The surface this binder covers on bL21, a protein of the bacterial large ribosomal subunit, is mostly beta strand. It combines a hydrophobic patch, a more polar strand with backbone groups available for pairing, and a short proline-containing loop.

The target sequence is: MYAIIETGGKQYRVQEGDVLILEKLPAAENDTVVFDRVLAVKQGDDFRIGTPVVEGARVTGHVLGHGRSRKIIVFKYRPKVNYRRKRGHRQPFTRVKIDRIEA

The starting design is an 87-residue minibinder: EHFNKVDFLVFIFDPEKRVVRLFVFDESKGNEATLYTFRGKSEREMLRKAKRMGRRIVRQVGGPVPFYYKGEEIDMEREFDEDDEDD

Modelled complex:
């Protein structure tokens, strides 16, 4: 059983038990998260596809924790001075475990 | 773009933005979809462009990949034949 969800401007295929790395959510560790923009749900032979969303579908998970990405490392290579500058982009993120897909 | 383990392809029409979106899910790339957006003068034209891309992807990965549009599996071979007859 799969769902396709849209959150934070991105689209994810999820199954129950998956762990997603999402942009930080305003939720505490162990809080329930509901994703109500579900673009598609596949359940056995039944594949419901939204235009753009599947009405009445939802995906529920819970927050495992938060963190910050240490690495988007950007190498700016400058041949004349042979200089490389590393820039760590610290993007806040939230780990969410998918508990349930309801359609 | 290079794909390894594509599970399936989904076409979603967005009538407000008047685009067809193709979502490609490659198991080797994690949970995030690869997204292609197709614009055109009609839904049919937009879907035609999207299906052309989908066929290219299936050719690259060499396996059967189901195609879905509006809740139904698309027969890519049949619709391809109809599109060819318009010219």
């Amino acid at each position: 059983m799969y769902a396709i969800i849209e959150t934070g401007g991105k689209q994810y295929r999820v199954q129950e038990g998956d762990v997603l790395i999402l942009e930080k959510l305003p939720a505490a560790e162990n809080d329930t998260v509901v994703f109500d923009r579900v673009l598609a749900v596949k359940q056995g032979d039944d594949f419901r596809i939204g235009t753009p969303v599947v009405e009445g579908a939802r995906v529920t998970g819970h927050v495992l924790g938060h963190g910050r990405s240490r690495k988007i490392i950007v190498f700016k290579y400058r041949p004349k001075v042979n200089y490389r500058r590393k820039r760590g982009h610290r993007q806040p993120f939230t780990r969410v475990k998918i508990d349930r897909i309801e359609a | 773009e290079h794909f390894n383990k594509v599970d399936f392809l989904v076409f979603i029409f967005d009538p407000e933005k008047r685009v067809v979106r193709l979502f490609v899910f490659d198991e080797s790339k994690g949970n995030e979809a690869t997204l292609y957006t197709f614009r055109g003068k009609s839904e049919r034209e937009m879907l035609r462009k999207a299906k052309r891309m989908g066929r290219r992807i299936v050719r690259q990965v060499g396996g059967p990949v189901p195609f879905y549009y509006k809740g139904e599996e698309i027969d890519m071979e049949r619709e391809f034949d109809e599109d060819d007859e318009d010219d």

Every verdict on binding comes from a predicted interface, so structures and outcomes alike are computed, not measured.

At the start, Phe8, Val10 and Ile12 on the binder's first strand, Phe23 and Phe25 on its second, and loop residue Tyr68 together cover target Ile4, Leu39, Phe47 and Ile49. Binder Asn31 and Ala33 pair backbone to backbone with target Arg13 and Gln11, and binder Asp7 forms a salt bridge with that arginine. Each variant is built on, and compared with, the best design so far, which I call the working design.

Relative to the starting design, Phe13Trp makes the predicted interaction neither stronger nor weaker. This first-strand phenylalanine only grazes target Thr51 and Pro52, and the larger tryptophan just brushes Thr51, so the extra ring area appears to go unused. Phe13 stays.

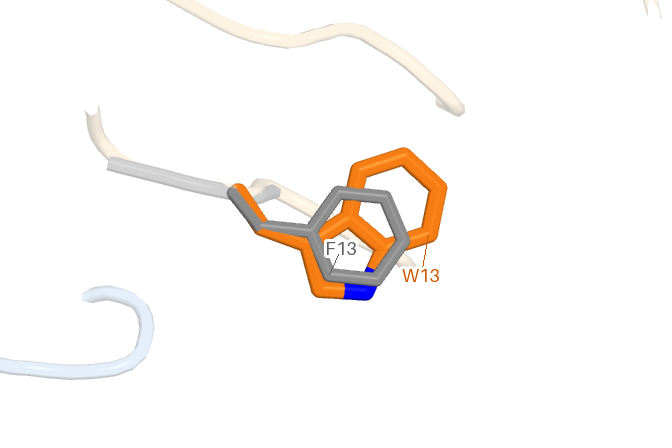
Phe13Trp, with the old side chain gray and the new one orange; target residues, blue in close-ups, are too distant to be drawn here. Only one of the repeated predictions is pictured each time, with dashes for its possible hydrogen bonds; only those that persist from model to model count as bonds in the text.

The binder carrying Phe8Leu is predicted to outperform the working design by a wide margin. On the first strand, phenylalanine lies against target Ile4, Arg13 and Phe47, whereas leucine rests on Tyr2. Farther along, binder Asp14 gains contact with target Pro52. A smaller side chain may let the whole strand settle better, despite giving up local contacts. Leu8 is carried forward.

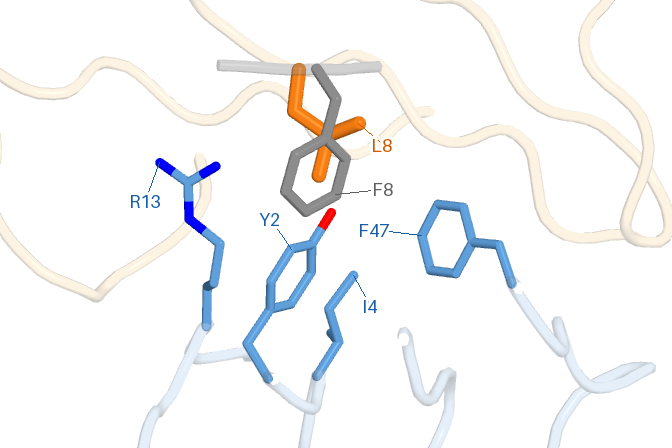
Phe8Leu beside target Tyr2, Ile4, Arg13 and Phe47.

With Leu8Glu, the modelled complex seems far more loosely bound. The glutamate looks comfortable, touching and hydrogen bonding to target Tyr2 and forming a salt bridge with Arg13. However, binder Val10 loses target Ile49, and binder Ile12 and Asp14 both lose target Pro52. In this background, the polar gains apparently come at the expense of packing along the strand, and Leu8 stays.

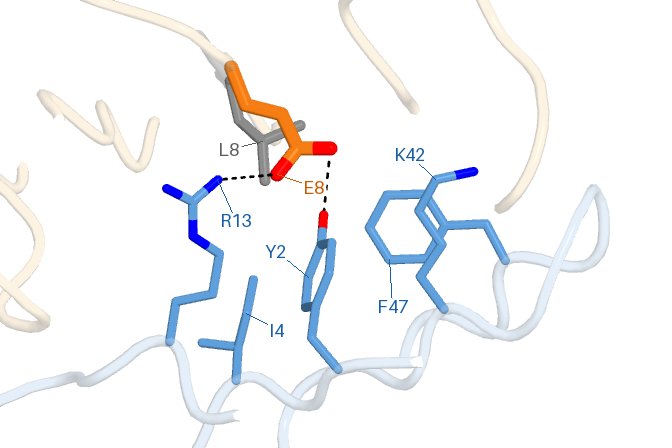
Leu8Glu among target Tyr2, Ile4, Arg13, Lys42 and Phe47.

Against the working design, the Arg21Glu/Phe25Leu variant loses heavily on predicted affinity and is dropped. Both positions are on the second strand. Glu21 gives up the arginine's salt bridge to target Glu6, though also its unfavorable closeness to Arg37. Leu25 keeps target Arg13 but no longer reaches Ile4, and binder Glu32 comes off target Lys10. Uncovering the hydrophobic Ile4 is a plausible cost, but this pair alone cannot assign blame.

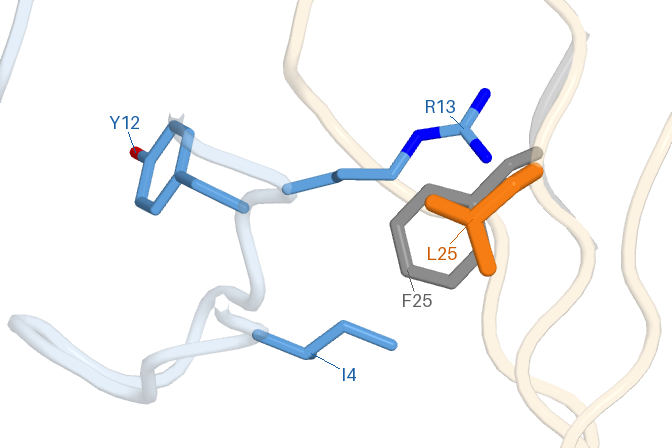
Phe25Leu with target Ile4, Tyr12 and Arg13.

Predicted affinity after Asp14Ala stands below that of the working design. The first-strand aspartate leans on target Pro52, while alanine finds no lasting partner. Contacts from binder Val10 to target Ile49 and from binder Pro15 to target Thr51 also go, suggesting that Asp14 helps seat this end of the strand. It is retained.

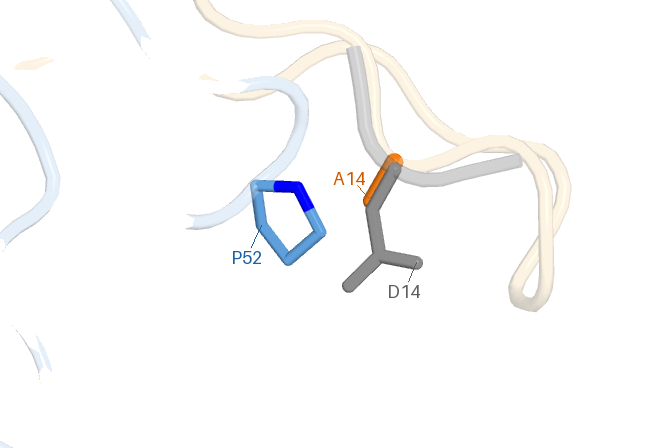
Asp14Ala next to target Pro52.

Relative to the working design, Phe23Leu/Leu35Thr makes the predicted interaction stronger. On the second strand, Leu23 keeps the phenylalanine's contact with target Gln11 but releases Leu39. On the third, Leu35 hardly reaches Gln11, whereas threonine sits against it and adds a hydrogen bond. A hydroxyl suits the glutamine amide, which may outweigh binder Ile12 losing target Leu39 and Ile49. Neither replacement is tested alone, and both are carried forward.

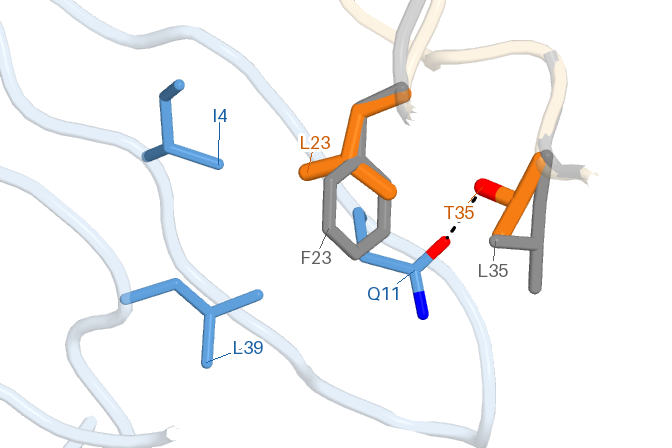
Phe23Leu/Leu35Thr with target Ile4, Gln11 and Leu39.

The binder carrying Tyr68Phe matches the working design in predicted binding. This loop tyrosine now rests on target Phe47, and phenylalanine reaches Ile49 as well. The hydroxyl seems dispensable, but removing it brings no clear benefit, so Tyr68 stays.

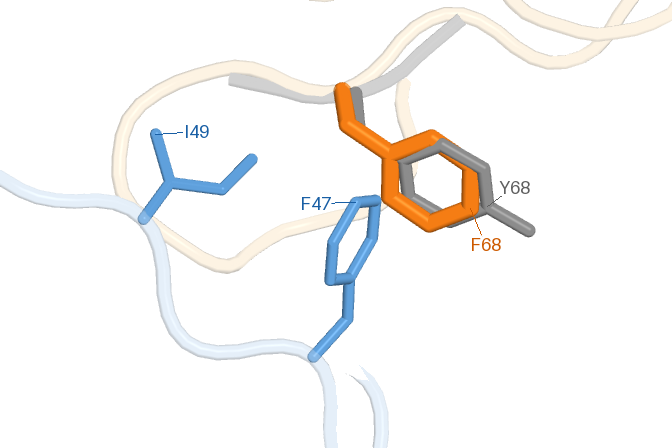
Tyr68Phe beside target Phe47 and Ile49.

With Phe11Tyr, the modelled complex seems just as tightly bound. Either ring at this first-strand position only skims target Ile49. Elsewhere, target Tyr12 trades contact with binder Asn31 for contact with binder Phe25. The replacement is not kept.

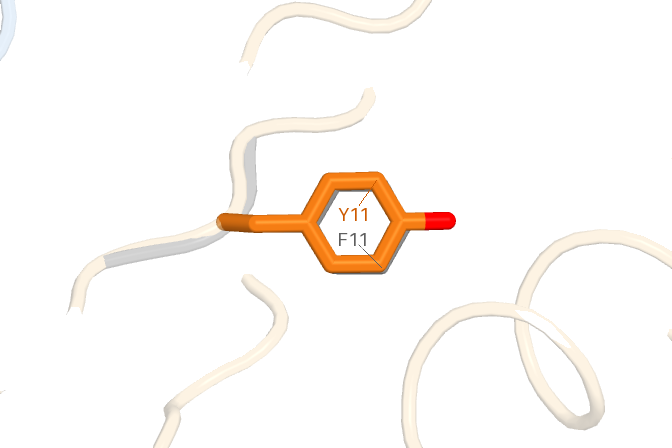
Phe11Tyr, with no target residue near enough to draw.

Against the working design, the Val10Ile variant ties on predicted affinity. Both branched side chains reach from the first strand to target Ile4, Phe47 and Ile49. Valine seems to fill this hydrophobic spot adequately already, and it remains.

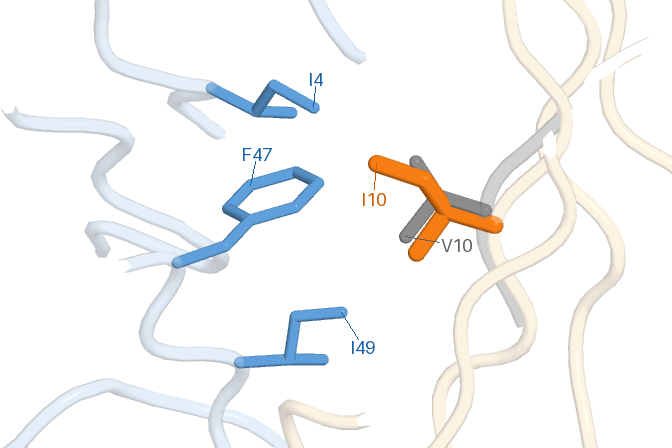
Val10Ile against target Ile4, Phe47 and Ile49.

Predicted affinity after Phe11Ala stands above that of the working design. Alanine, like phenylalanine, makes only glancing contact with target Ile49, so the contacts do not explain the gain. Since tyrosine changes little here, shedding a bulky ring might help the strand settle, but that is conjecture. Ala11 joins the working design.

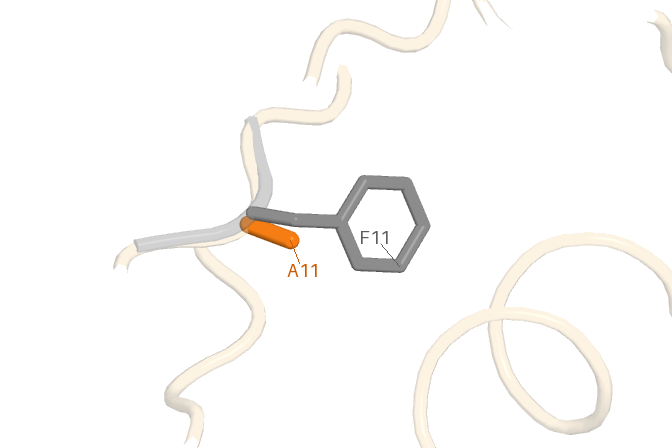
Phe11Ala, with no target residue within drawing range.

Relative to the working design, Tyr68Trp leaves the predicted interaction about as strong as before. Like phenylalanine, tryptophan adds target Ile49 to the existing Phe47 contact. This loop position seems to accept any of these aromatic rings, and tyrosine stays.

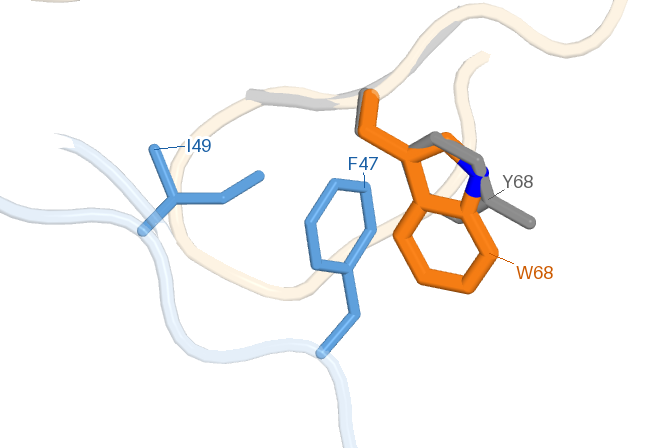
Tyr68Trp beside target Phe47 and Ile49.

The binder carrying Arg21Phe/Glu32Arg is expected to bind about as well as the working design. Phe21 loses the salt bridge to target Glu6 and gains no stable contact. In the loop, Arg32 lies along target Lys10 and Tyr12 as glutamate does, despite bringing a positive charge near the lysine. Packing may matter more than charge at position 32. Neither replacement is kept.

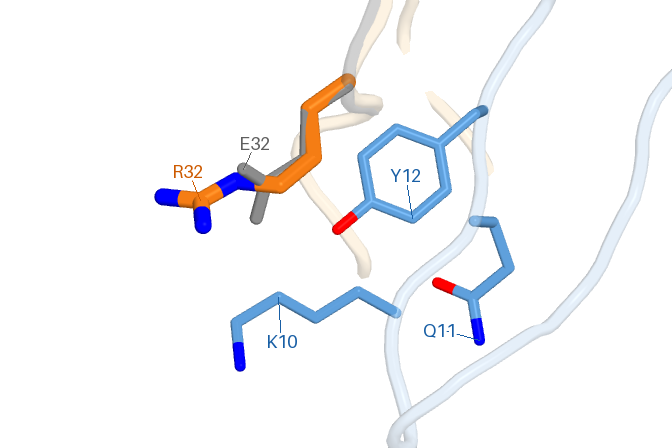
Glu32Arg with target Lys10, Gln11 and Tyr12.

With His2Glu/Ile12Arg, the modelled complex seems much more loosely bound. Binder loop position 2 has no persistent target contact either way. Ile12 rests on target Pro52, whereas arginine hydrogen bonds to that proline's backbone, touches Leu39 and approaches the like charge of Arg37. Binder Leu8 gains target Phe47, but binder Asp14, Thr35 and Lys70 lose their packing against target Pro52, Gln11 and Thr51, respectively. A long cation in this largely hydrophobic spot is the likelier culprit, though it is not isolated. Both are discarded.

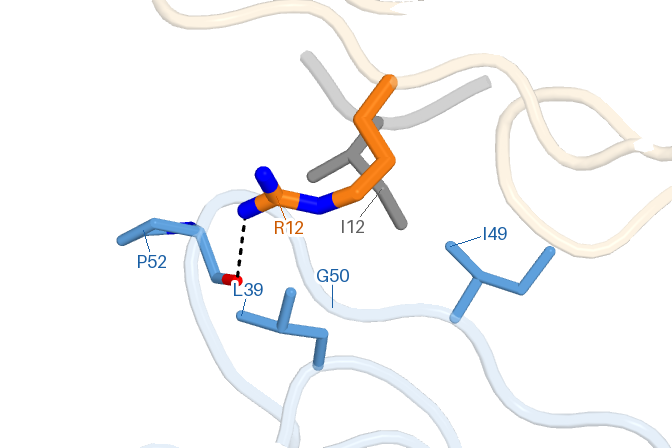
Ile12Arg among target Leu39, Ile49, Gly50 and Pro52.

Against the working design, the Phe13Ser/Pro15Thr variant comes out even on predicted affinity. The original residues only skirt the target loop. Ser13 now sits against target Thr51, and loop residue Thr15 hydrogen bonds to its backbone, including a main-chain pairing. Unlike proline, threonine has an amide hydrogen to offer. Binder Lys70 loses Thr51, perhaps offsetting these gains, and the pair is not adopted.

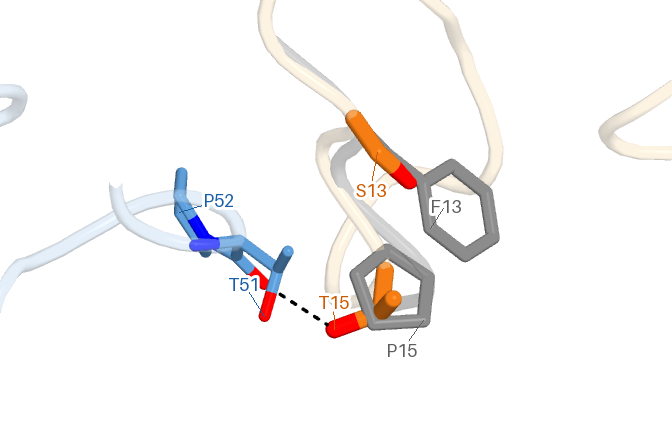
Phe13Ser/Pro15Thr beside target Thr51 and Pro52.

Predicted affinity after Arg21Glu stands level with that of the working design. The salt bridge to target Glu6 becomes a meeting of like charges, and binder Lys70 leaves target Thr51, yet neither seems costly. This points to Phe25Leu as the main problem in Arg21Glu/Phe25Leu, with the caveat that the background has since changed. Arg21 stays.

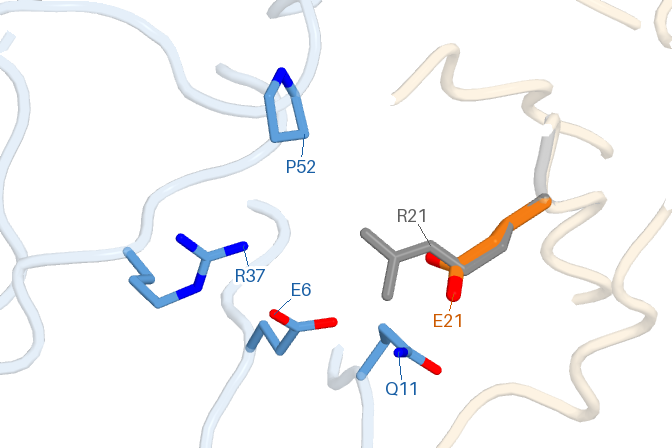
Arg21Glu with target Glu6, Gln11, Arg37 and Pro52.

Relative to the current working design, Leu8Glu makes the predicted interaction neither stronger nor weaker. In place of leucine's packing on target Tyr2, glutamate again hydrogen bonds to Tyr2 and pairs with Arg13. This time the rest of the strand keeps its contacts, and binder Val10 gains target Ile4. The intervening replacements may let the strand accommodate glutamate, a reminder that outcomes depend on background. Leu8 is retained.

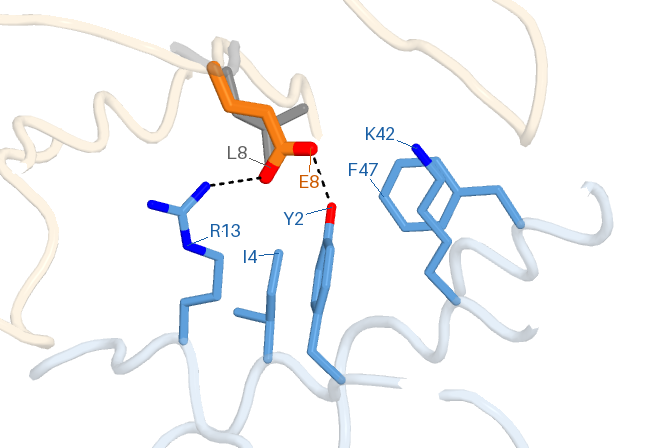
Leu8Glu with target Tyr2, Ile4, Arg13, Lys42 and Phe47.

The binder carrying Asp14Phe/Leu23Asp underperforms the working design in predicted binding and is set aside. Position 14 still touches target Pro52, and position 23 still touches Gln11. Binder Thr35 stops packing against that glutamine, although binder Val10 and Ile12 pick up target Ile4 and Leu39. Placing a carboxylate near those hydrophobic residues could be costly, but Phe14 may contribute too.

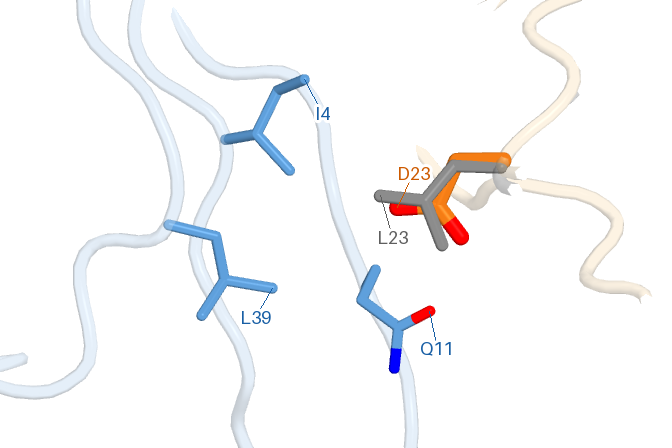
Leu23Asp near target Ile4, Gln11 and Leu39.

With Asp7Gln/Pro15Ala, the modelled complex seems about as tightly bound as before. On the first strand, Gln7 swaps the salt bridge to target Arg13 for a hydrogen bond. Ala15 pairs its backbone with target Thr51, which proline only brushes. Binder Glu16 gains a salt bridge to target Arg37 and contact with Pro52, and binder Ile12 reaches target Leu39, while binder Lys70 loses Thr51. Gains and losses may cancel, and neither replacement is kept.

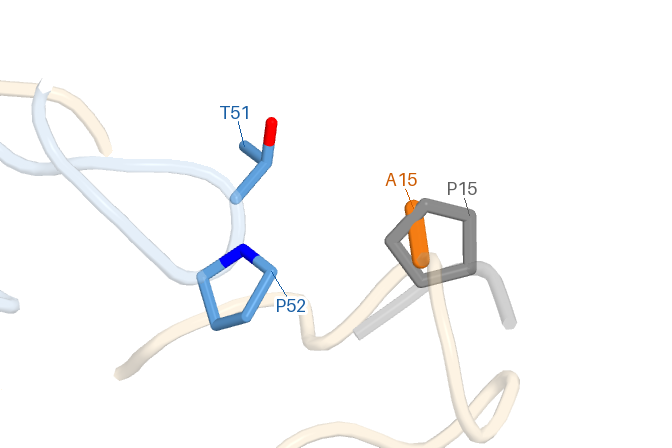
Pro15Ala beside target Thr51 and Pro52.

Against the working design, the Thr35Pro variant ties on predicted affinity. Proline loses the threonine's hydrogen bond to target Gln11 and scarcely meets that residue, while binder Val10 gains target Ile4. The hydrogen bond therefore looks dispensable here, which cautions against crediting it for the Phe23Leu/Leu35Thr gain. Thr35 stays.

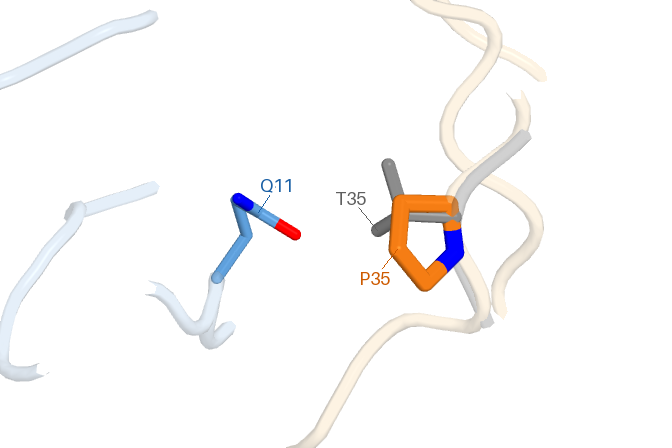
Thr35Pro next to target Gln11.

The best design overall carries Phe8Leu/Phe11Ala/Phe23Leu/Leu35Thr. It is predicted to bind far better than the start, with a confidently modelled interface.

Its sequence is: EHFNKVDLLVAIFDPEKRVVRLLVFDESKGNEATTYTFRGKSEREMLRKAKRMGRRIVRQVGGPVPFYYKGEEIDMEREFDEDDEDD

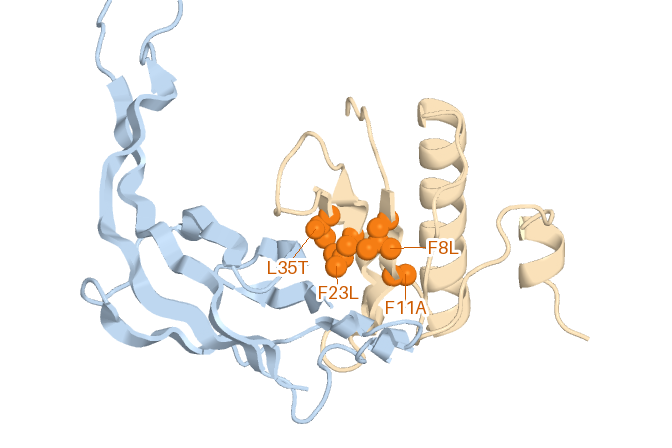
The whole final complex, with the target pale blue, the binder pale orange and the side chains that differ from the start as orange spheres.

For this target, the predictions favor modest side chains along the binder's first strand: leucine rather than phenylalanine at 8 against target Tyr2, valine or isoleucine at 10 over Phe47 and Ile49, and alanine at 11, with binder Ile12 and Asp14 beside target Pro52. Aromatic rings appear to suit binder position 25, over target Ile4 and Arg13, and position 68, over Phe47. Along the target's polar strand, they favor binder Leu23 and Thr35 together around Gln11, with binder Asn31 and Ala33 keeping their backbone pairing, though those last two are never varied.

The predictions argue against trimming binder Asp14 to alanine and, on the evidence of paired replacements only, against leucine at 25, arginine at 12 and aspartate at 23. Glutamate at 8 is a background-dependent risk, whereas charge at 21 and 32 seems to matter little. Extra hydrogen bonds and salt bridges bring no reliable predicted gain, and are best avoided when they cost packing elsewhere along the strands.